Substitutions in a nanobody against a Bacillaceae DUF1428 protein

The starting design was a 121-residue nanobody (VHH), modelled against a DUF1428 domain-containing protein from Bacillaceae with its CDR3 reaching across the target's helices and strands.

Target sequence: MYTTIYIYRVKRENVESFLDINEKASEIYLANGALEDNTYLADDISGDHGCSGLVDLIDIKDNEVVLFGQTVFRNKSHCEAVMKLVNDDEEINKLFNDMTEIIDLSKVVTASFIKAVN

Starting nanobody: EVQLVESGGGLVQPGGSLRLSCAASGFTISKYVMGWFRQAPGQEREFVAAINSSGSRTDYSDSAEGRFTISRDNAKNTVYLQMNSLKPEDTGVYFCARLGPPKFSPRPVVWGQGTQVTVSS

Modelled complex:
């Protein structure tokens, strides 16, 4: 299993538009072979019991909502194959352009992980 | 064949300016988010700027904000990076890229070959 995660900071007035665009993008990733595509609203990111919270690591404005996104693939090679198909999809590129109007692309946090298994 | 070819790099003094160009062939840039990245020696490539298909939205790294301007001319199939108030830390190879939308992070999917920018006295 290979996963890519995303952390978004979205102005409150844009959250509905973000979720609508993101849901449509999710359908395209799944149709092109992604195993899962999940999006979560932040619940508790302030940290407890001596742990740092996400609020301690990234700059979050008072008028922003934090969302977590995750796309799951079989492995890195599968991820690359899906991304290749998705990148040429006309609708996904339209959705990407629409999203640029409501989020700052330079502030999206992303990382990729390989399942730690035995 | 899809290609991106950068030009306009060179040697400049601190405080100077350069304008980079990126000519695309094999596809039309009019439908894509385009961007610039840079790589200093011994460092990973870092995001510099992105521009959406119409040019209505631009995004910059913290280091580029206020000094660099990304623009596009869809009729000429070309993207530009105007770099002002250049500093020695801006030294590196600058790459143009067509960005793909893996959940709305700027991920390069087509790269240019790069153009060298050197800022030194």
């Amino acid at each position: 299993m290979y996963t890519t995660i995303y952390i978004y900071r979205v102005k409150r007035e844009n959250v509905e538009s973000f979720l609508d665009i993101n849901e449509k993008a999710s359908e395209i990733y799944l149709a092109n072979g992604a195993l899962e595509d999940n999006t979560y609203l932040a619940d508790d990111i302030s940290g407890d019991h001596g742990c740092s919270g996400l609020v301690d690591l990234i700059d979050i404005k008072d008028n922003e909502v934090v969302l977590f996104g995750q796309t799951v693939f079989r492995n890195k090679s599968h991820c690359e194959a899906v991304m290749k198909l998705v990148n040429d999809d006309e609708e996904i590129n339209k959705l990407f352009n629409d999203m640029t109007e409501i989020i700052d692309l330079s502030k999206v946090v992303t990382a990729s992980f390989i399942k730690a298994v035995n | 064949e899809v290609q991106l070819v950068e030009s306009g790099g060179g040697l400049v003094q601190p405080g100077g300016s350069l304008r980079l160009s990126c000519a695309a062939s094999g596809f039309t840039i009019s439908k894509y988010v385009m961007g610039w990245f840079r790589q200093a020696p011994g460092q990973e490539r870092e995001f510099v700027a992105a521009i959406n298909s119409s040019g209505s939205r631009t995004d910059y790294s913290d280091s580029a904000e206020g000094r660099f301007t990304i623009s596009r001319d869809n009729a000429k199939n070309t993207v530009y990076l105007q770099m002002n108030s250049l500093k020695p830390e801006d030294t590196g190879v600058y790459f143009c890229a067509r960005l793909g939308p893996p959940k709305f992070s700027p991920r390069p999917v087509v790269w240019g070959q790069g153009t060298q920018v050197t800022v030194s006295s």

All structures and binding effects here were computed, so none should be taken as a measurement. Numbering runs sequentially along each chain, without an antibody scheme.

In CDR3, Lys103 formed a salt bridge with target Asp37, while the neighbouring Phe104 lay against target Ile21, Asn22, Ala25, Leu95, Phe96 and Met99. CDR1 met target Glu90, Asn93 and Phe96, and CDR2 hydrogen-bonded to target Asn97, Thr100 and Glu101. Each mutant was made from and compared with the working design, meaning the best nanobody up to that point.

1. Y32H and K103Y came together. Binder Tyr32 had rested on target Asn93, while binder Lys103 had paired with target Asp37 and hydrogen-bonded to Asn22. With both, the binder likely ranked below the starting design, and no reliable pose emerged. Losing the salt bridge was a plausible cause, though the two substitutions were not separated.

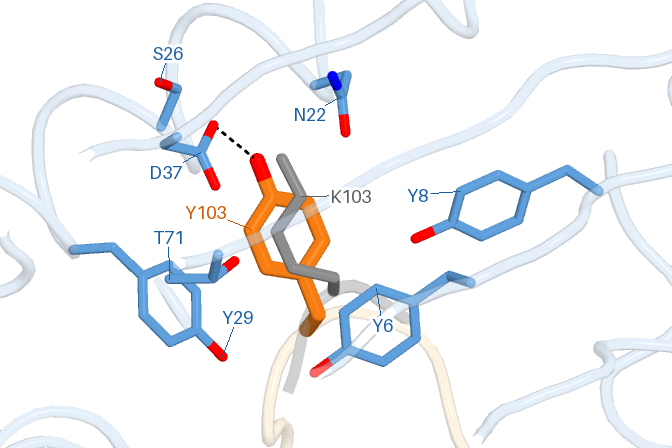
K103Y near target Asn22, Tyr29 and Asp37, with the old side chain gray, the new one orange and target residues blue. Each close-up shows one of several predicted models, with close polar atoms joined by dashes; the text follows the consensus of the predictions, so the two can differ.

2. P101M replaced a CDR3 proline that sat against target Asn87, Ile92 and Phe96, its backbone bonded to Tyr29. The mutant was expected to bind less avidly than the working design. Its placement was uncertain, but a flexible methionine may have removed a restraint that shaped the loop.

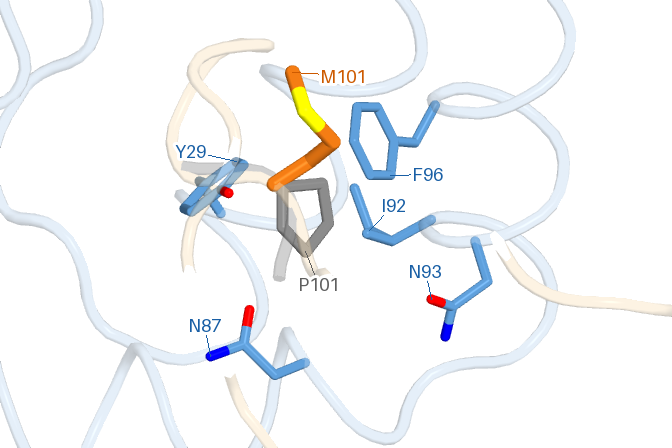
P101M beside target Tyr29, Asn87, Ile92 and Phe96.

3. S105T added a methyl group to a CDR3 serine touching target Tyr6, Val108 and Thr110. The model predicted improved binding, and this became the working design. Threonine kept the same neighbours, while binder Arg98 lost its salt bridge to target Asp88. The branched side chain may have fitted more snugly, but the contacts showed no clear gain.

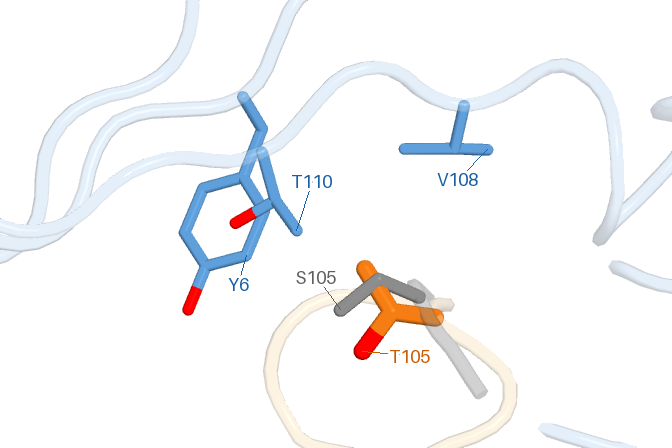
S105T with target Tyr6, Val108 and Thr110.

4. T28S changed a CDR1 residue with no steady target contact, and K103R changed the lysine paired with target Asp37. Affinity was estimated to be lower than that of the working design. The complex could not be placed with confidence, and keeping the positive charge was apparently not enough here.

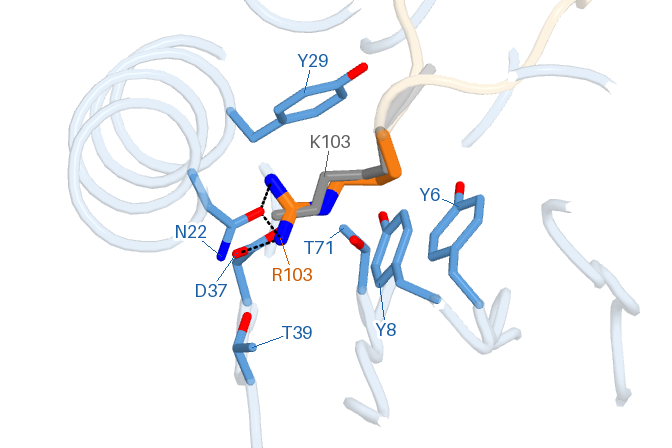
K103R among target Tyr6, Asn22, Asp37 and Thr39.

5. K103P replaced the same lysine, whose backbone also hydrogen-bonded to target Tyr8 and Tyr29. With proline, the binder likely ranked below the working design. There was no dependable pose to inspect, but proline lacks both the charge and a backbone NH, and either could have mattered.

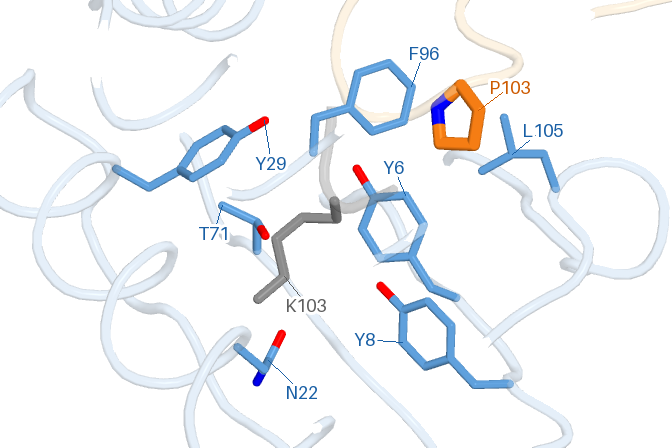
K103P laid onto the earlier design's pose, near target Tyr8, Asn22 and Tyr29.

6. K103R alone exchanged the lysine that lay against target Tyr6 and Tyr29 and reached Asp37. This mutant was predicted to bind less avidly than the working design, again without a trustworthy pose. Arginine was thus unfavourable even without T28S, perhaps because the loop as it stood could not seat the bulkier group.

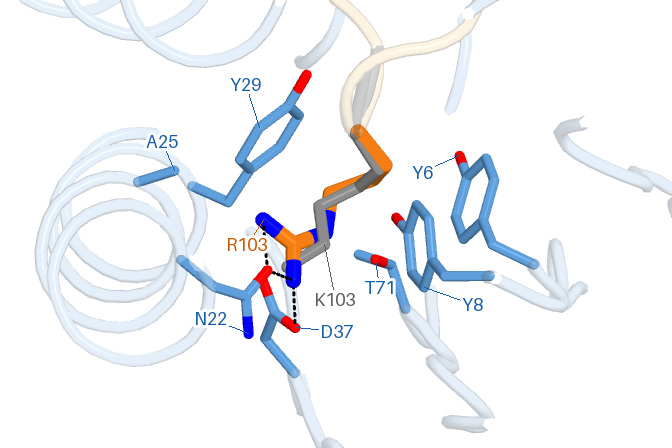
K103R with target Tyr6, Tyr29 and Asp37.

7. P102Q was combined with K103R, changing a proline on target Met83 and the lysine on target Asp37. The prediction was improved binding, and both were carried forward. Binder Gln102 touched target Tyr6 as well as Met83, and the arginine reproduced the lysine's contacts. Removing the adjacent proline may have let the loop accommodate arginine, although P102Q was never tried alone.

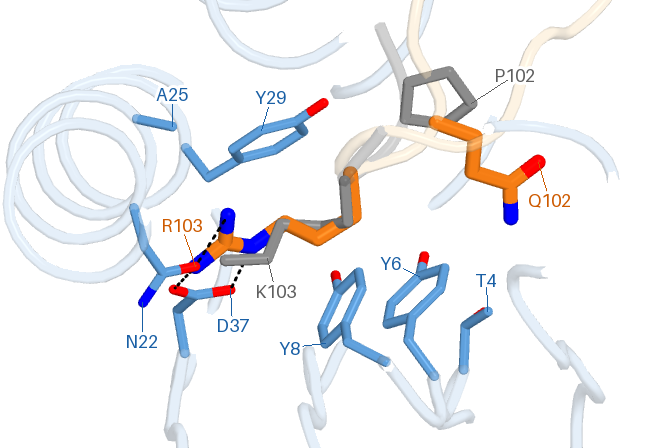
K103R and P102Q near target Tyr6, Tyr8, Tyr29 and Asp37.

8. D59I, P101I and R103H altered an aspartate close to target Asp104, the proline on target Ile92 and Phe96, and the arginine paired with target Asp37. Estimated affinity fell below that of the working design. Binder Ile59 reached target Leu105, and binder Ile101 kept the proline's hydrophobic partners. The histidine hydrogen-bonded to target Asp37 and Thr71 but made no salt bridge, one possible cost among the combined changes.

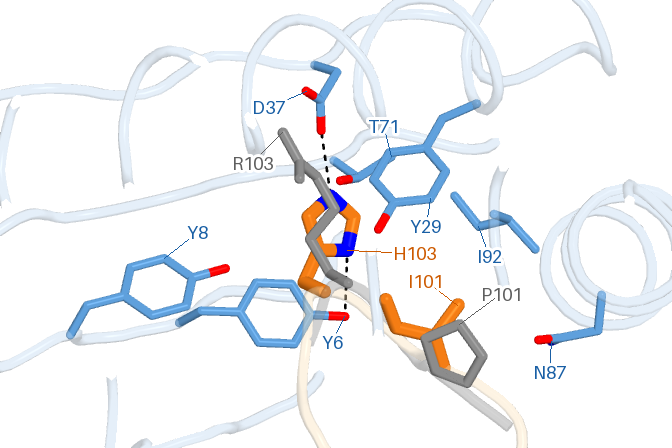
R103H and P101I with target Asp37, Thr71, Asn87 and Ile92.

9. V33Q put a polar side chain where a CDR1 valine had leaned on target Phe96. With it, the binder likely ranked below the working design. Glutamine gained a hydrogen bond to target Asn97, but binder Ser53 lost its backbone bond to that residue and binder Phe104 came off target Phe96. The longer side chain seemed to unsettle its neighbours.

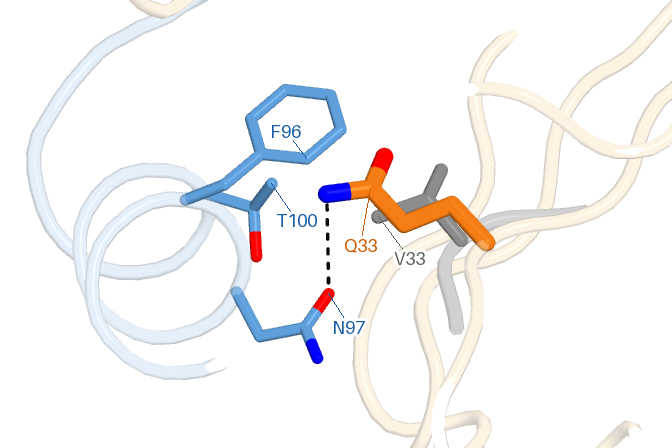
V33Q beside target Phe96, Asn97 and Thr100.

10. L99I, T105S and R107N all fell in CDR3. The leucine had only grazed target Phe96 and the arginine target Met83, while the threonine had contacted target Tyr6, Val108 and Thr110. The mutant was expected to bind more avidly and became the working design. Binder Ile99 settled onto target Phe96, and binder Arg103 gained hydrogen bonds to target Tyr8, Thr39 and the Asn38 backbone. The restored serine kept only target Val108, and the asparagine brushed target Asn87. The loop may have seated better overall, but no single substitution could be credited.

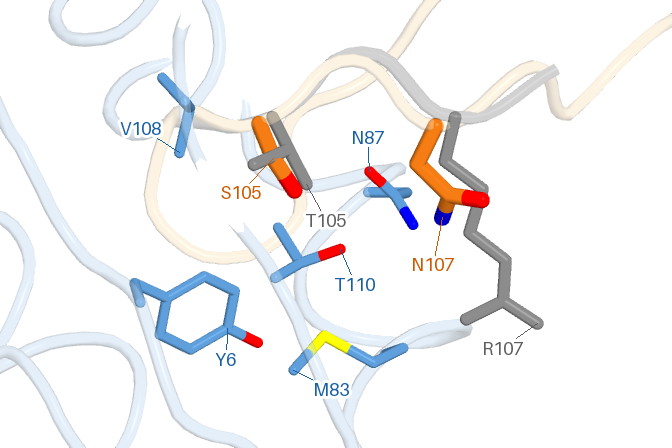
T105S and R107N with target Tyr6, Met83, Asn87 and Val108.

11. T58A trimmed a CDR2 residue that had no lasting contact with the target. Modelling indicated improved binding, and the substitution was kept. Alanine made no steady contact either, but binder Asp59 now met target Asp104 and bonded to the Leu105 backbone, and the backbone of binder Tyr60 bonded to target Ser106. The benefit was probably indirect, through the way this stretch lay on the target.

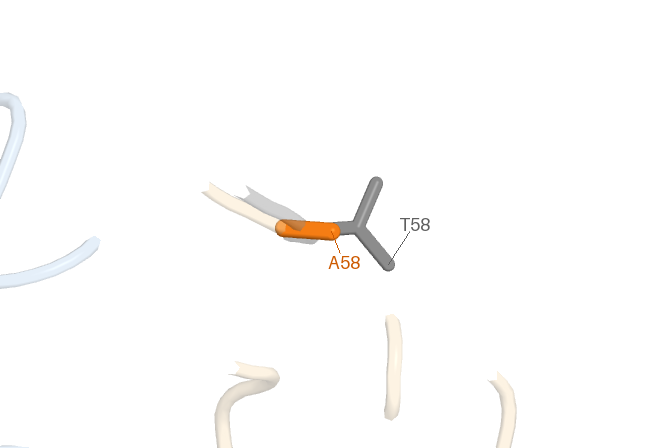
T58A, with no target residue near enough to draw.

12. Q102P and P106L replaced a glutamine that hydrogen-bonded to target Tyr6 and a proline resting on target Leu105. Affinity was estimated to be lower than that of the working design. The leucine touched target Leu105 and Ser106, but the Tyr6 bond was gone, as was a bond from binder Arg103 to target Tyr8. This fitted the idea that proline at binder position 102 suited the adjacent arginine poorly.

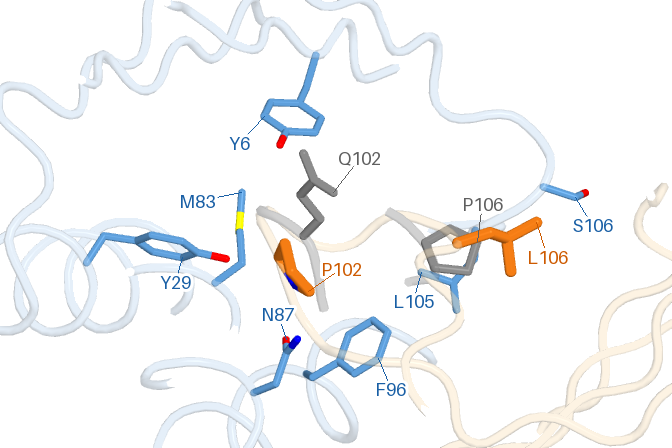
Q102P and P106L with target Tyr6, Met83, Leu105 and Ser106.

13. F104L and P106Y changed the phenylalanine lodged among target Ile21, Ala25, Phe96 and Met99, and the proline on target Leu105. With these, the binder likely ranked far below the working design, and no convincing pose was found. Leucine may have underfilled the hydrophobic site, or tyrosine may have crowded the loop.

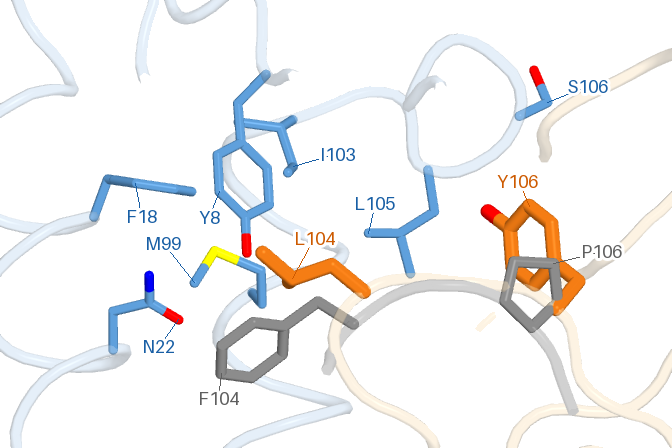
F104L and P106Y near target Asn22, Met99 and Leu105.

14. S53L replaced a CDR2 serine that bonded to target Asn97 through both backbone and side chain. The mutant was predicted to bind less avidly than the working design. Leucine kept the backbone bond and lay against the asparagine, but binder Lys31 and Asn52 lost their bonds to target Asn97 and Thr100, respectively. This polar patch appeared to prefer a small hydroxyl side chain.

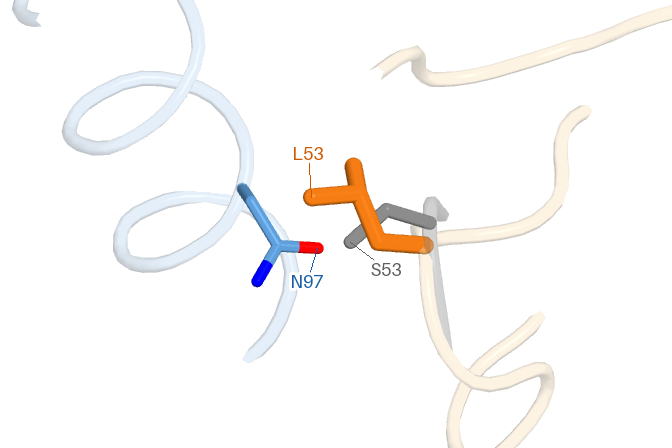
S53L next to target Asn97.

15. T28S, S53G and S54D were made together, and of the old residues only binder Ser53 had held the target steadily, at Asn97. The computed result was impaired binding. Glycine retained just the backbone bond, and the new aspartate sat close to target Glu101. Both the missing hydroxyl and charge repulsion could have contributed.

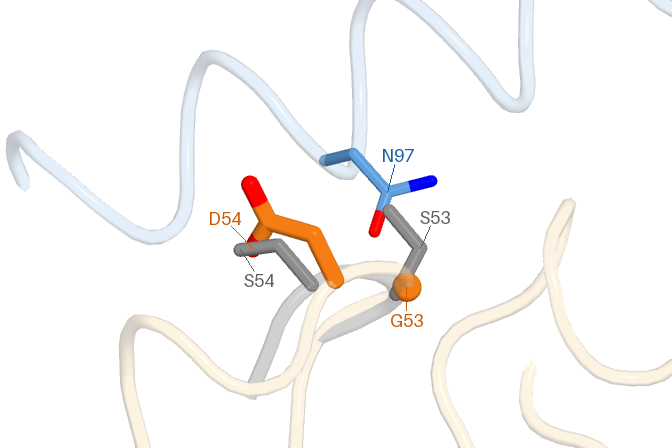
S53G and S54D with target Asn97.

16. D59R reversed the charge of an aspartate that lay against target Asp104 and bonded to the Leu105 backbone. Estimated affinity was far lower than that of the working design. Arginine did form a salt bridge with target Asp104, but the backbone bond disappeared, and binder Phe47 and Tyr60 both lost target Ser106. Local fit probably counted for more than charge pairing.

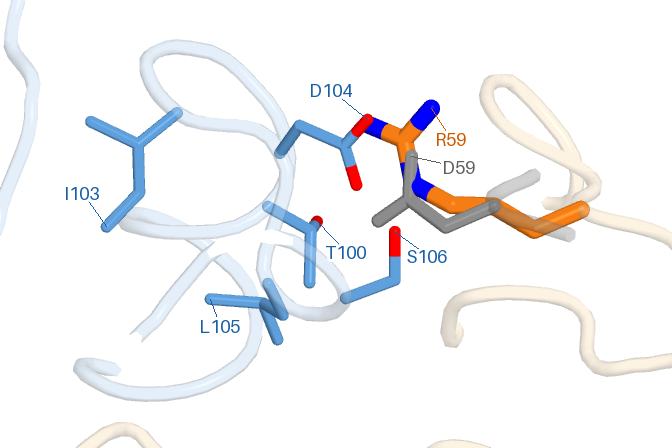
D59R beside target Asp104, Leu105 and Ser106.

17. F104Y added a hydroxyl to the ring sitting against target Ile21, Asn22, Ala25, Phe96 and Met99. With tyrosine, the binder likely ranked far below the working design. The new residue hydrogen-bonded to target Asn22 but traded Ile21 and Ala25 for Tyr8 and Ile103, while binder Gln102 and Arg103 lost hydrogen bonds. Accommodating a polar group in this greasy site probably displaced the ring and its neighbours.

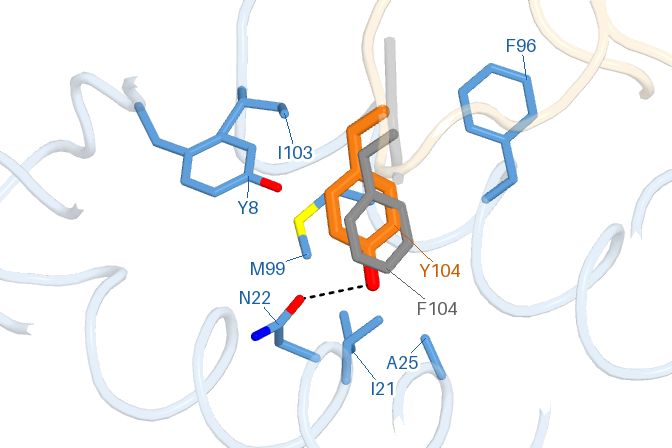
F104Y among target Tyr8, Ile21, Asn22, Phe96 and Met99.

18. V33I enlarged the valine on target Phe96 by one carbon. The mutant was expected to bind less avidly than the working design. Isoleucine also reached target Thr100, but binder Phe47 lost target Ser106, and binder Asp59 lost its hold on target Asp104 and Leu105. As with glutamine, extra length here seemed to cost contacts elsewhere.

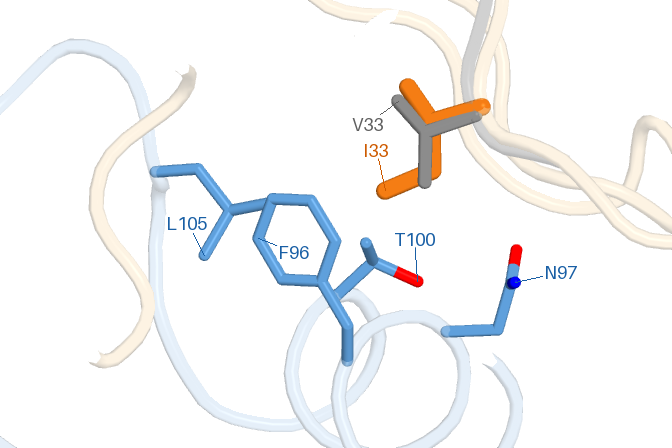
V33I with target Phe96, Thr100 and Leu105.

19. P106L, this time alone, replaced the proline on target Leu105. The model predicted improved binding, and the substitution was kept. Leucine held the same partner, binder Pro101 gained target Val86 and Asn87, and binder Arg98 regained its salt bridge with target Asp88, although contacts to target Ser106 and Val108 were lost. The loop may have resettled favourably, which pointed to Q102P as the liability in mutant 12.

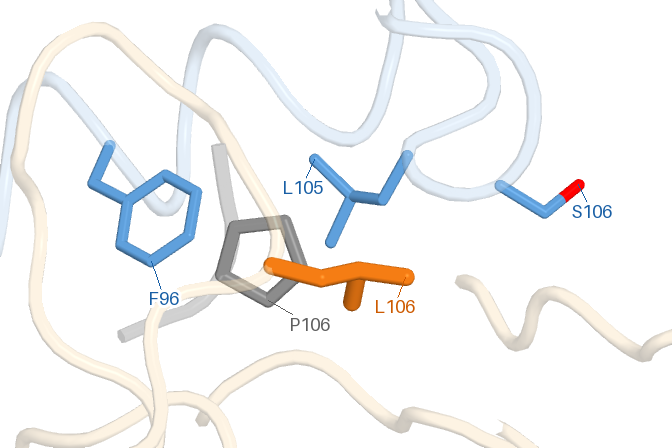
P106L near target Phe96, Leu105 and Ser106.

That last mutant was the best overall, predicted to bind far better than the start, with a confidently modelled interface. It carried T58A, L99I, P102Q, K103R, P106L and R107N, with position 105 back at serine.

Final nanobody: EVQLVESGGGLVQPGGSLRLSCAASGFTISKYVMGWFRQAPGQEREFVAAINSSGSRADYSDSAEGRFTISRDNAKNTVYLQMNSLKPEDTGVYFCARIGPQRFSLNPVVWGQGTQVTVSS

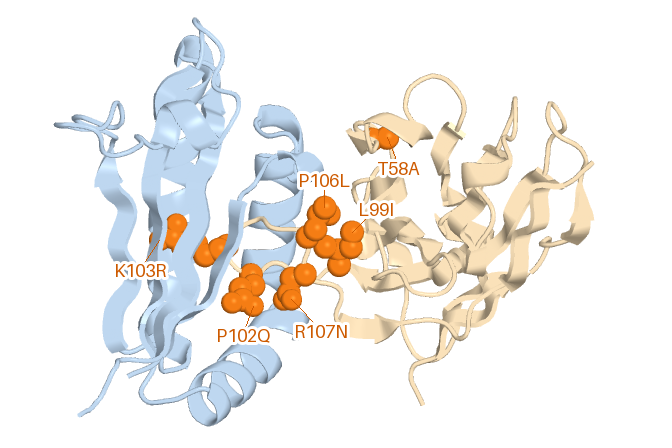
The final complex, with the target pale blue, the binder pale orange and side chains that differ from the start as orange spheres.

The predictions favoured an interface centred on binder positions 103 and 104. Position 103 wanted a long, positive side chain for target Asp37, with arginine favoured only alongside binder Gln102. Position 104 wanted phenylalanine against target Ile21, Ala25, Phe96 and Met99. Around these, the preferred loop kept Pro101 and placed leucine at 106 against target Leu105. Its Ile99 met target Phe96, though that substitution was never isolated.

Outside CDR3, the models favoured a compact valine at 33 for target Phe96, serine at 53 for target Asn97, alanine at 58, and aspartate at 59 despite the like charge nearby. They disfavoured longer side chains at 33, losing the hydroxyl at 53, neutral residues at 103 and proline directly before binder Arg103. The largest predicted penalties came from arginine at 59, tyrosine at 104, and F104L combined with P106Y.